The target was a bacterial protein of the metallopeptidase family, or possibly one domain of it. Its binding site combined a β-strand with the neighbouring helices and loops.

Target sequence: MIISRSVFERLVVQALDDLPEEFLAALDNVDVVIEREPTREQRLAAGVGGGTLFGLYEGVPQTEREGYGFVLPDKITIFKGPIMRYARTHAEIREIVRDTVIHELAHHFGISDERLRELGRY

Starting design, a 70-residue minibinder: PYLYVTVPYEDDDGTSHIYPARAPVDDDNVEADLARFRRRLRRFFRRRLRSPRRYRRALRAALRAIRIVR

The two are predicted to dock like this:
Amino acid sequence: MIISRSVFERLVVQALDDLPEEFLAALDNVDVVIEREPTREQRLAAGVGGGTLFGLYEGVPQTEREGYGFVLPDKITIFKGPIMRYARTHAEIREIVRDTVIHELAHHFGISDERLRELGRY
Amino acid sequence: PYLYVTVPYEDDDGTSHIYPARAPVDDDNVEADLARFRRRLRRFFRRRLRSPRRYRRALRAALRAIRIVR
Repeated sequence: MIISRSVFERLVVQALDDLPEEFLAALDNVDVVIEREPTREQRLAAGVGGGTLFGLYEGVPQTEREGYGFVLPDKITIFKGPIMRYARTHAEIREIVRDTVIHELAHHFGISDERLRELGRY
Repeated sequence: PYLYVTVPYEDDDGTSHIYPARAPVDDDNVEADLARFRRRLRRFFRRRLRSPRRYRRALRAALRAIRIVR
């Protein structure tokens, strides 16, 4: 599927705006970056090797850093290329982005699969 | 309730970003909380965008998109 950069950005905004409140709160002070493709280093960090990678959280959990010098900007990168190759509709793009962000945040903050199922959104 | 915005912007390298920002708002002090939130947005883009055109575009879009979420 091929869409313009501005249309893809709009779909990401819509997906983020539709997140459950606790995930919206977790995104505070997190930079969301859109890149075309994951790098080899990003693939290795995610443990996917040559597989598909839709997004990646990069940063240190706030609970492990206390103030000075160690507060780097946390970042979630959304990989446009992989998503566009997989998705067939705009709704699927929003769904993939939403699910990706939820899973990355859940892993970073230690939210269980049981809790994710209770939220009923993926 | 919260002041909330989700702001797409392009950094000086041409990379696309989405900045979600929120802050609590006191119903008895909305104007002051909104002014504080706007100052936060101006500071955020000033630190990240050296291009005056990118700065003005991003900030204008952000200020127009602020909403209260209850």

All structures and outcomes were computed, so statements about binding describe the predicted quality of an interface and were never tested by experiment.

In the starting model, the binder's second strand paired with the target's strand through backbone hydrogen bonds to target Val32 and Ile34. Its first strand lay against the target helix bearing Val13 and Asp17. At each step, one or two mutations were made in the best design so far, and the variant was compared with that design.

The first step combined Pro8Val with Ile18Tyr and gave a large predicted loss. Binder Pro8 had rested against target Val13, while binder Ile18 had sat among target Val12, Val13, Leu16, Val32 and Ile34. The variant could not be placed reliably on the target. A bulky, hydroxyl-bearing ring may have fitted this aliphatic patch poorly, although the two mutations were not separated.

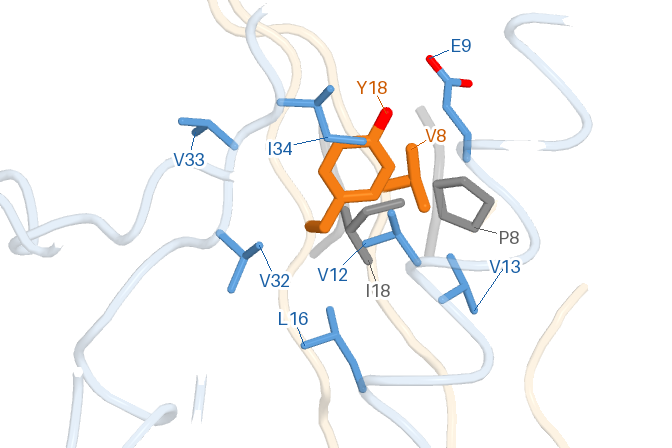
Ile18Tyr and Pro8Val near target Val12, Val13, Leu16, Val32 and Ile34, with old side chains in gray, new ones in orange and target residues in blue. Throughout, dashed lines are the polar contacts of just the one model drawn; a bond that most other predictions lack is treated as absent in the text.

With Tyr9Glu and Ser16Asn, the design was expected to be a much weaker binder. Ser16, on the binder's second strand, had hydrogen-bonded to target Arg5 and Glu9 and paired with the backbone of target Ile34, whereas binder Tyr9 had only grazed target Asp31. No dependable binding mode emerged. Crowding by the asparagine and repulsion between the new glutamate and Asp31 were both plausible causes.

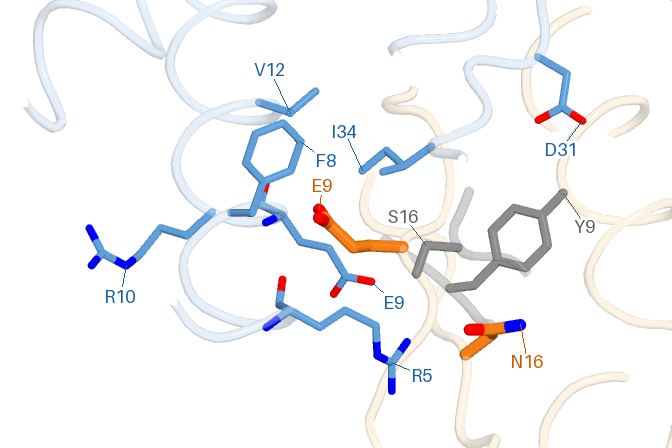
Ser16Asn and Tyr9Glu, laid onto the earlier design's pose, with target Arg5, Glu9, Asp31 and Ile34.

The pair Tyr4Glu and Arg40Trp was far inferior by the score. Tyr4, on the binder's first strand, had hydrogen-bonded to target Asp17 and leaned on Leu24, and Arg40, on its first helix, had formed a salt bridge with target Asp28. The variant's position was uncertain, but adding a negative charge and removing a positive one would both be expected to suit these acidic neighbours poorly.

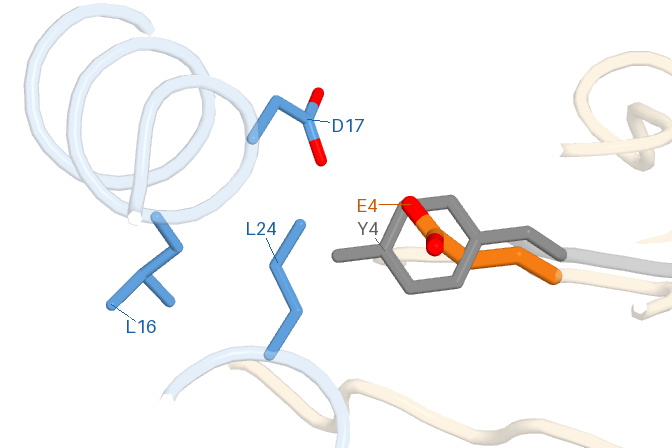
Tyr4Glu with target Leu16, Asp17 and Leu24.

Arg22His, made alone, brought a predicted loss. This second-strand arginine had formed a salt bridge with target Glu21 and lain against Ala25 and Asp28. Histidine kept the packing and added hydrogen bonds to Asp28, but gave up the salt bridge. The new bonds apparently did not make up for a long, charged side chain able to reach Glu21.

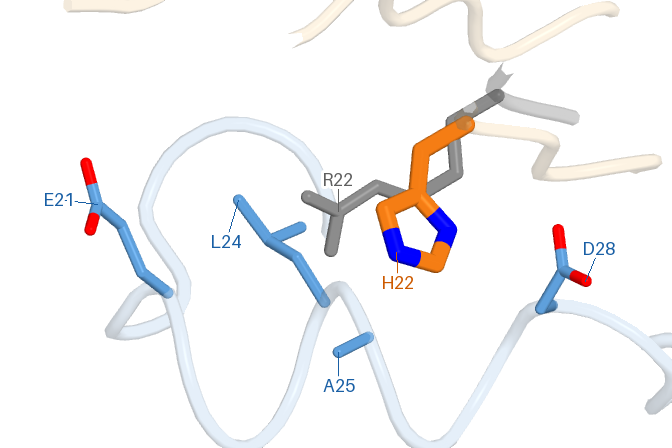
Arg22His with target Glu21, Leu24, Ala25 and Asp28.

The next step introduced Tyr2Phe and Tyr9Met, and the predicted loss was large. These first-strand tyrosines had made only marginal contact with target Glu21 and Asp31, respectively, yet the variant had no well-defined placement. Such light contacts did not explain the result.

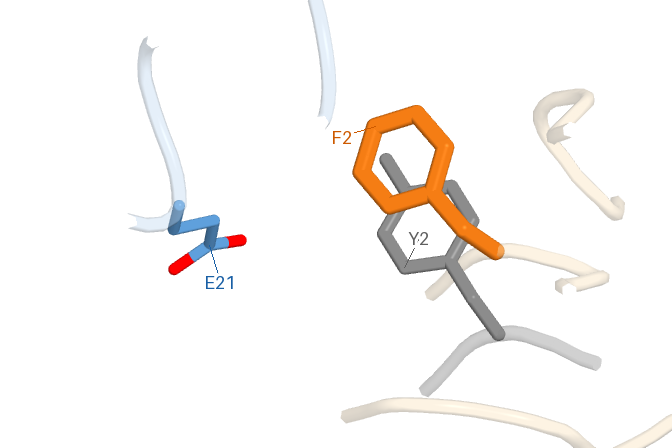
Tyr2Phe beside target Glu21.

Ser16Tyr together with Arg22Asn produced a design expected to bind much more weakly. The serine's hydrogen bonds to target Arg5 and Glu9 had come from a very short side chain, and a tyrosine might not have fitted in its place. Asparagine, being neutral, could not reproduce the salt bridge to target Glu21. The complex was not modelled with confidence, and either mutation could have contributed.

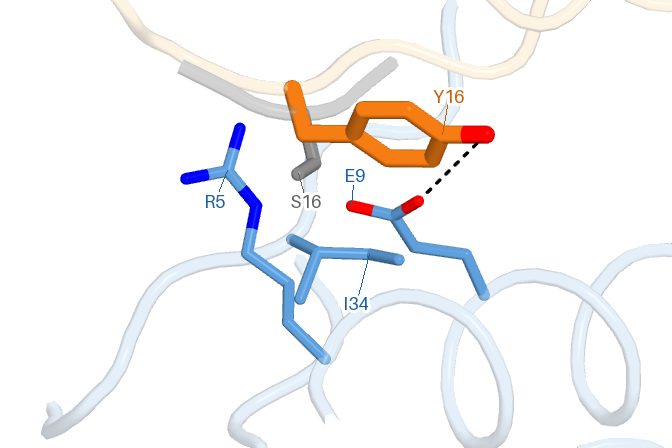
Ser16Tyr with target Arg5, Glu9 and Ile34.

His17Asn left the score essentially unchanged. The histidine, on the binder's second strand, had hydrogen-bonded to target Asp31, whereas the asparagine merely brushed target Val32 and Val33. Binder Arg48 gained a salt bridge with Asp31, which may have compensated. The mutation was not carried forward.

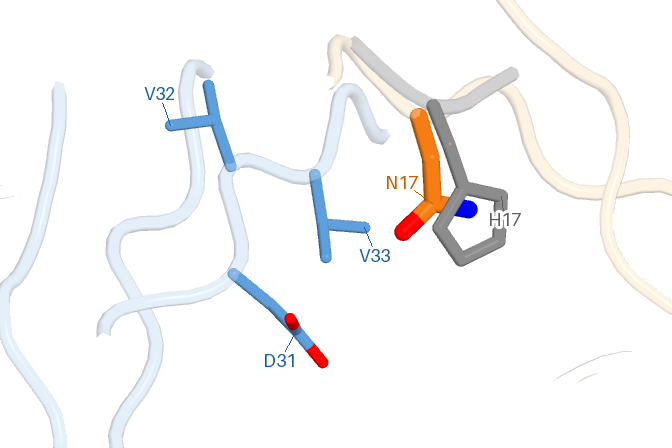
His17Asn with target Asp31, Val32 and Val33.

When Ser16Glu accompanied His17Asn, the result was a large predicted loss. No trustworthy arrangement of the complex was obtained. Because His17Asn alone had been neutral, the glutamate was the likelier cause. It put a longer, acidic side chain where serine had hydrogen-bonded to target Glu9, so both size and charge may have counted against it.

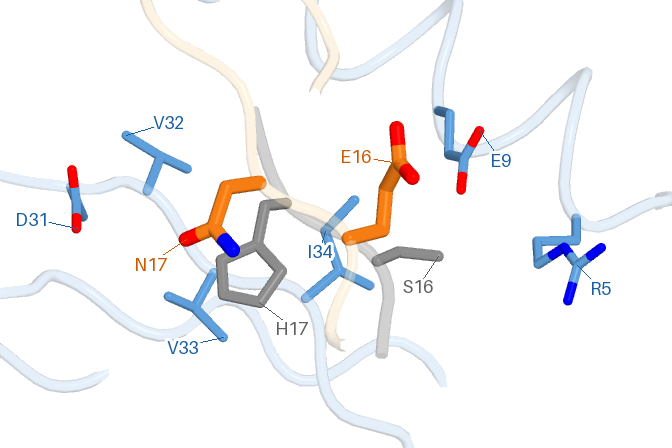
Ser16Glu and His17Asn with target Arg5, Glu9 and the strand from Asp31 to Ile34.

A variant carrying Tyr9Arg and Glu10Met proved much inferior by the score. Glu10, on the binder's first strand, had formed a salt bridge with target Arg5 that methionine could not make, and Tyr9 had lightly touched target Asp31. The new contacts were too uncertain to interpret. Each variant lacking Tyr9 had fared poorly, but always in the company of a second mutation.

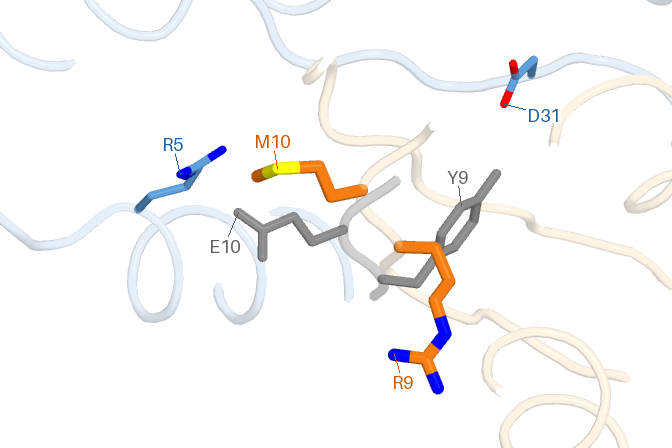
Tyr9Arg and Glu10Met with target Arg5 and Asp31.

Arg22Lys and Arg67Val together were expected to make a weaker binder. Arg22 had been paired with target Glu21, and Arg67, on the binder's third strand, with target Asp17. Lysine retained the charge with a shorter reach, while valine removed it. Disruption of either salt bridge was a reasonable explanation, although the variant's placement was too doubtful to confirm it.

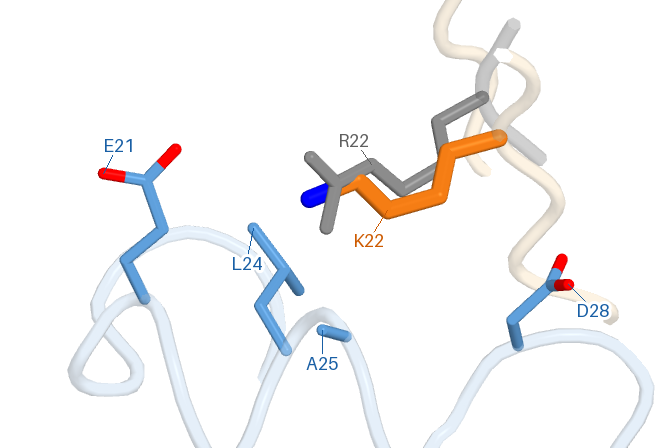
Arg22Lys with target Glu21, Leu24, Ala25 and Asp28.

The single mutation Ser16Lys caused a large predicted loss. In place of the serine's close contacts with target Arg5, Glu9 and Ile34, there was no reliably modelled interface. This step showed that a change at position 16 was enough by itself. Since neutral, aromatic, acidic and basic replacements had all appeared in much poorer variants, the simplest inference was that the position needed serine's small size, its hydroxyl, or both.

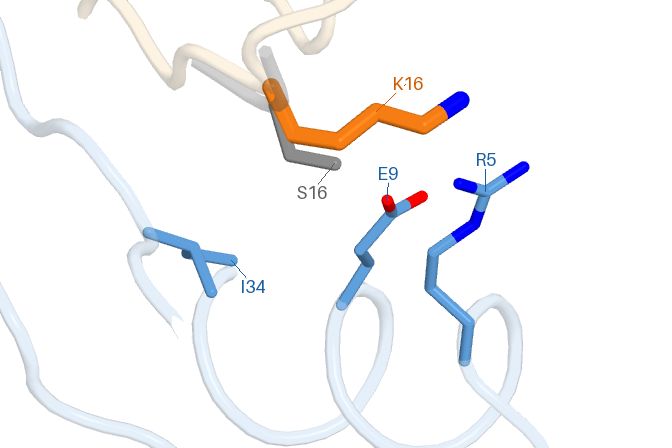
Ser16Lys with target Arg5, Glu9 and Ile34.

The single mutation Thr6Ile brought a large predicted gain. Threonine, on the binder's first strand, had touched target Val13 and hydrogen-bonded to Asp17. Isoleucine gave up that bond but packed against Val13, Leu16 and Asp17, and binder His17 gained contact with target Val33. Both threonine and isoleucine are β-branched and suit a strand, so the benefit probably came from covering more of the helix's hydrophobic face. This variant replaced the starting design as the best design so far.

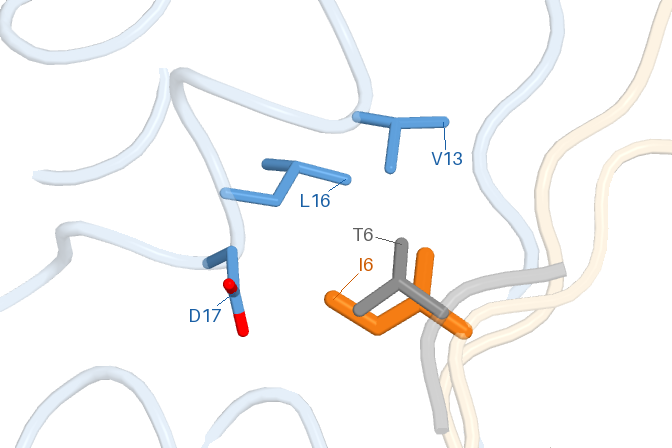
Thr6Ile with target Val13, Leu16 and Asp17.

On that background, Glu10Asp with Pro20Phe was expected to give a stronger binder. Pro20, on the binder's second strand, had contacted target Leu27 and made a backbone hydrogen bond with Asn29. Phenylalanine reached both Leu24 and Leu27, and its backbone bonded to target Val30 instead. Its ring offers more hydrophobic surface, and unlike proline it has an amide hydrogen available for strand pairing. Nearby, binder Tyr19 gained contact with target Val30, and binder Arg22 added packing against target Leu24 and a backbone bond with Asp28.

Binder Asp10 kept the salt bridge to target Arg5 but lay close to the like charge of Glu9. Contacts were also lost between binder Tyr4 and target Leu24 and between binder Ile6 and target Asp17, as was the hydrogen bond from binder Ser16 to target Arg5. This step alone could not apportion the gain, and both mutations were carried forward.

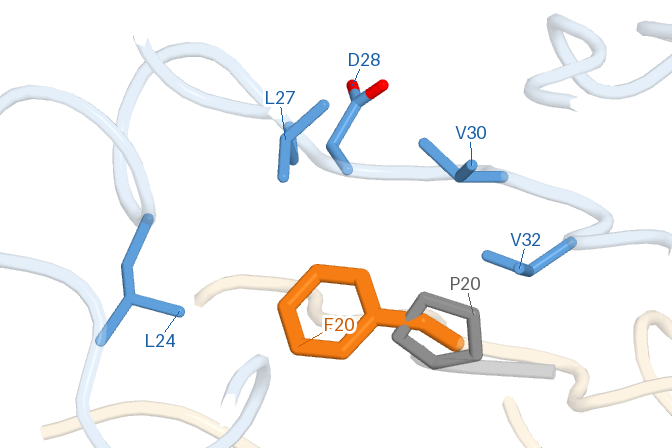
Pro20Phe with target Leu24, Leu27, Asp28, Val30 and Val32.

The reversion Asp10Glu made no appreciable difference to the score. Glutamate held the salt bridge with target Arg5 without the close approach to Glu9, and binder Arg22 gained a hydrogen bond to the backbone of target Leu24. As the two acids were about equivalent, the preceding gain could be attributed mainly to Pro20Phe. The best design so far retained Asp10.

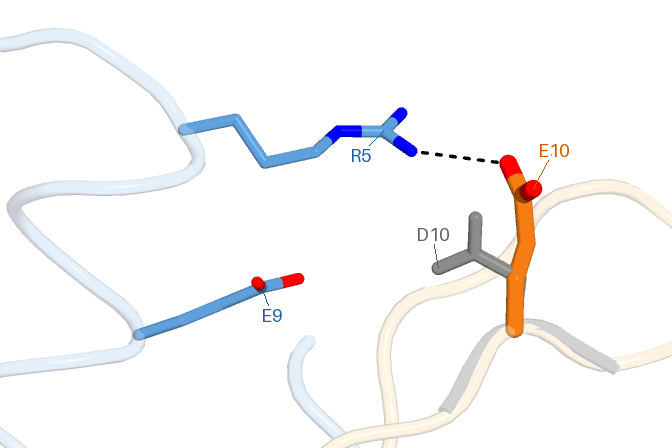
Asp10Glu with target Arg5 and Glu9.

Phe44Val combined with Arg67Lys was inferior by the score. Phe44, on the binder's first helix, had lain against target Asp31 and Pro73, whereas valine made no persistent contact. Lysine only skimmed target Asp17, where arginine had formed a salt bridge. Elsewhere, binder Pro8 and Ile18 gained some packing, but Ser16 lost packing against target Glu9, and Tyr9 and Tyr19 lost hydrogen bonds to target Asp31 and Asn29. Both new side chains may have been too short, though their effects were not separated.

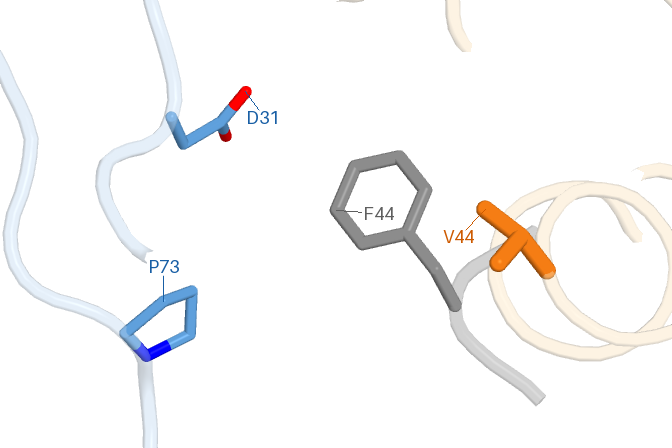
Phe44Val with target Asp31 and Pro73.

With Asp10Tyr, predicted binding stayed about level. Tyrosine exchanged the salt bridge for packing against target Arg5 and Glu9 and a hydrogen bond to Glu9. Binder Ser16 regained its bond to Arg5, and binder His17 packed against target Asp31. A negative charge at position 10 therefore seemed dispensable when other contacts replaced it. The mutation was not kept.

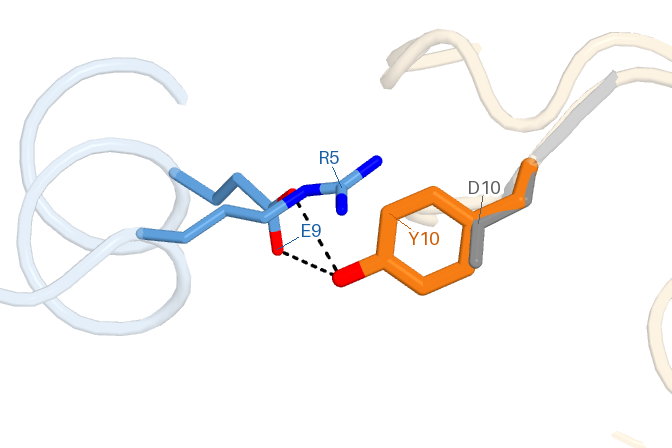
Asp10Tyr with target Arg5 and Glu9.

The best design overall carried Thr6Ile, Glu10Asp and Pro20Phe. It was expected to be a much stronger binder than the starting design, and its interface was modelled with confidence.

Final sequence: PYLYVIVPYDDDDGTSHIYFARAPVDDDNVEADLARFRRRLRRFFRRRLRSPRRYRRALRAALRAIRIVR

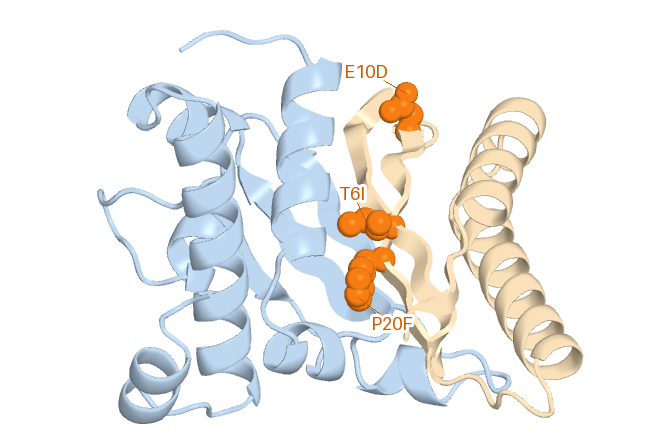
The whole final complex, with the target in pale blue, the binder in pale orange and the side chains that differ from the start as orange spheres.

Taken together, the predictions favoured a binder that paired a strand with the target's backbone from Asp28 to Ile34 and covered the adjacent helical surface with hydrophobic side chains. The clearest preferences were for isoleucine at binder position 6, against target Val13 and Leu16, and phenylalanine at position 20, against target Leu24 and Leu27. They also favoured a small serine at position 16, beside target Glu9 and Ile34, and an arginine at position 22 that reached target Glu21.

Support for keeping binder Ile18 in the aliphatic patch, Phe44 against target Pro73, Tyr4 and Arg67 at target Asp17, Tyr9 at target Asp31 and Arg40 near target Asp28 was less direct, because it came from paired mutations. Position 10 accepted aspartate, glutamate or tyrosine, and position 17 tolerated asparagine. The predictions argued against larger residues at position 16, threonine at 6 and proline at 20, and more tentatively against shortening or neutralising the arginines that faced the target's acidic residues.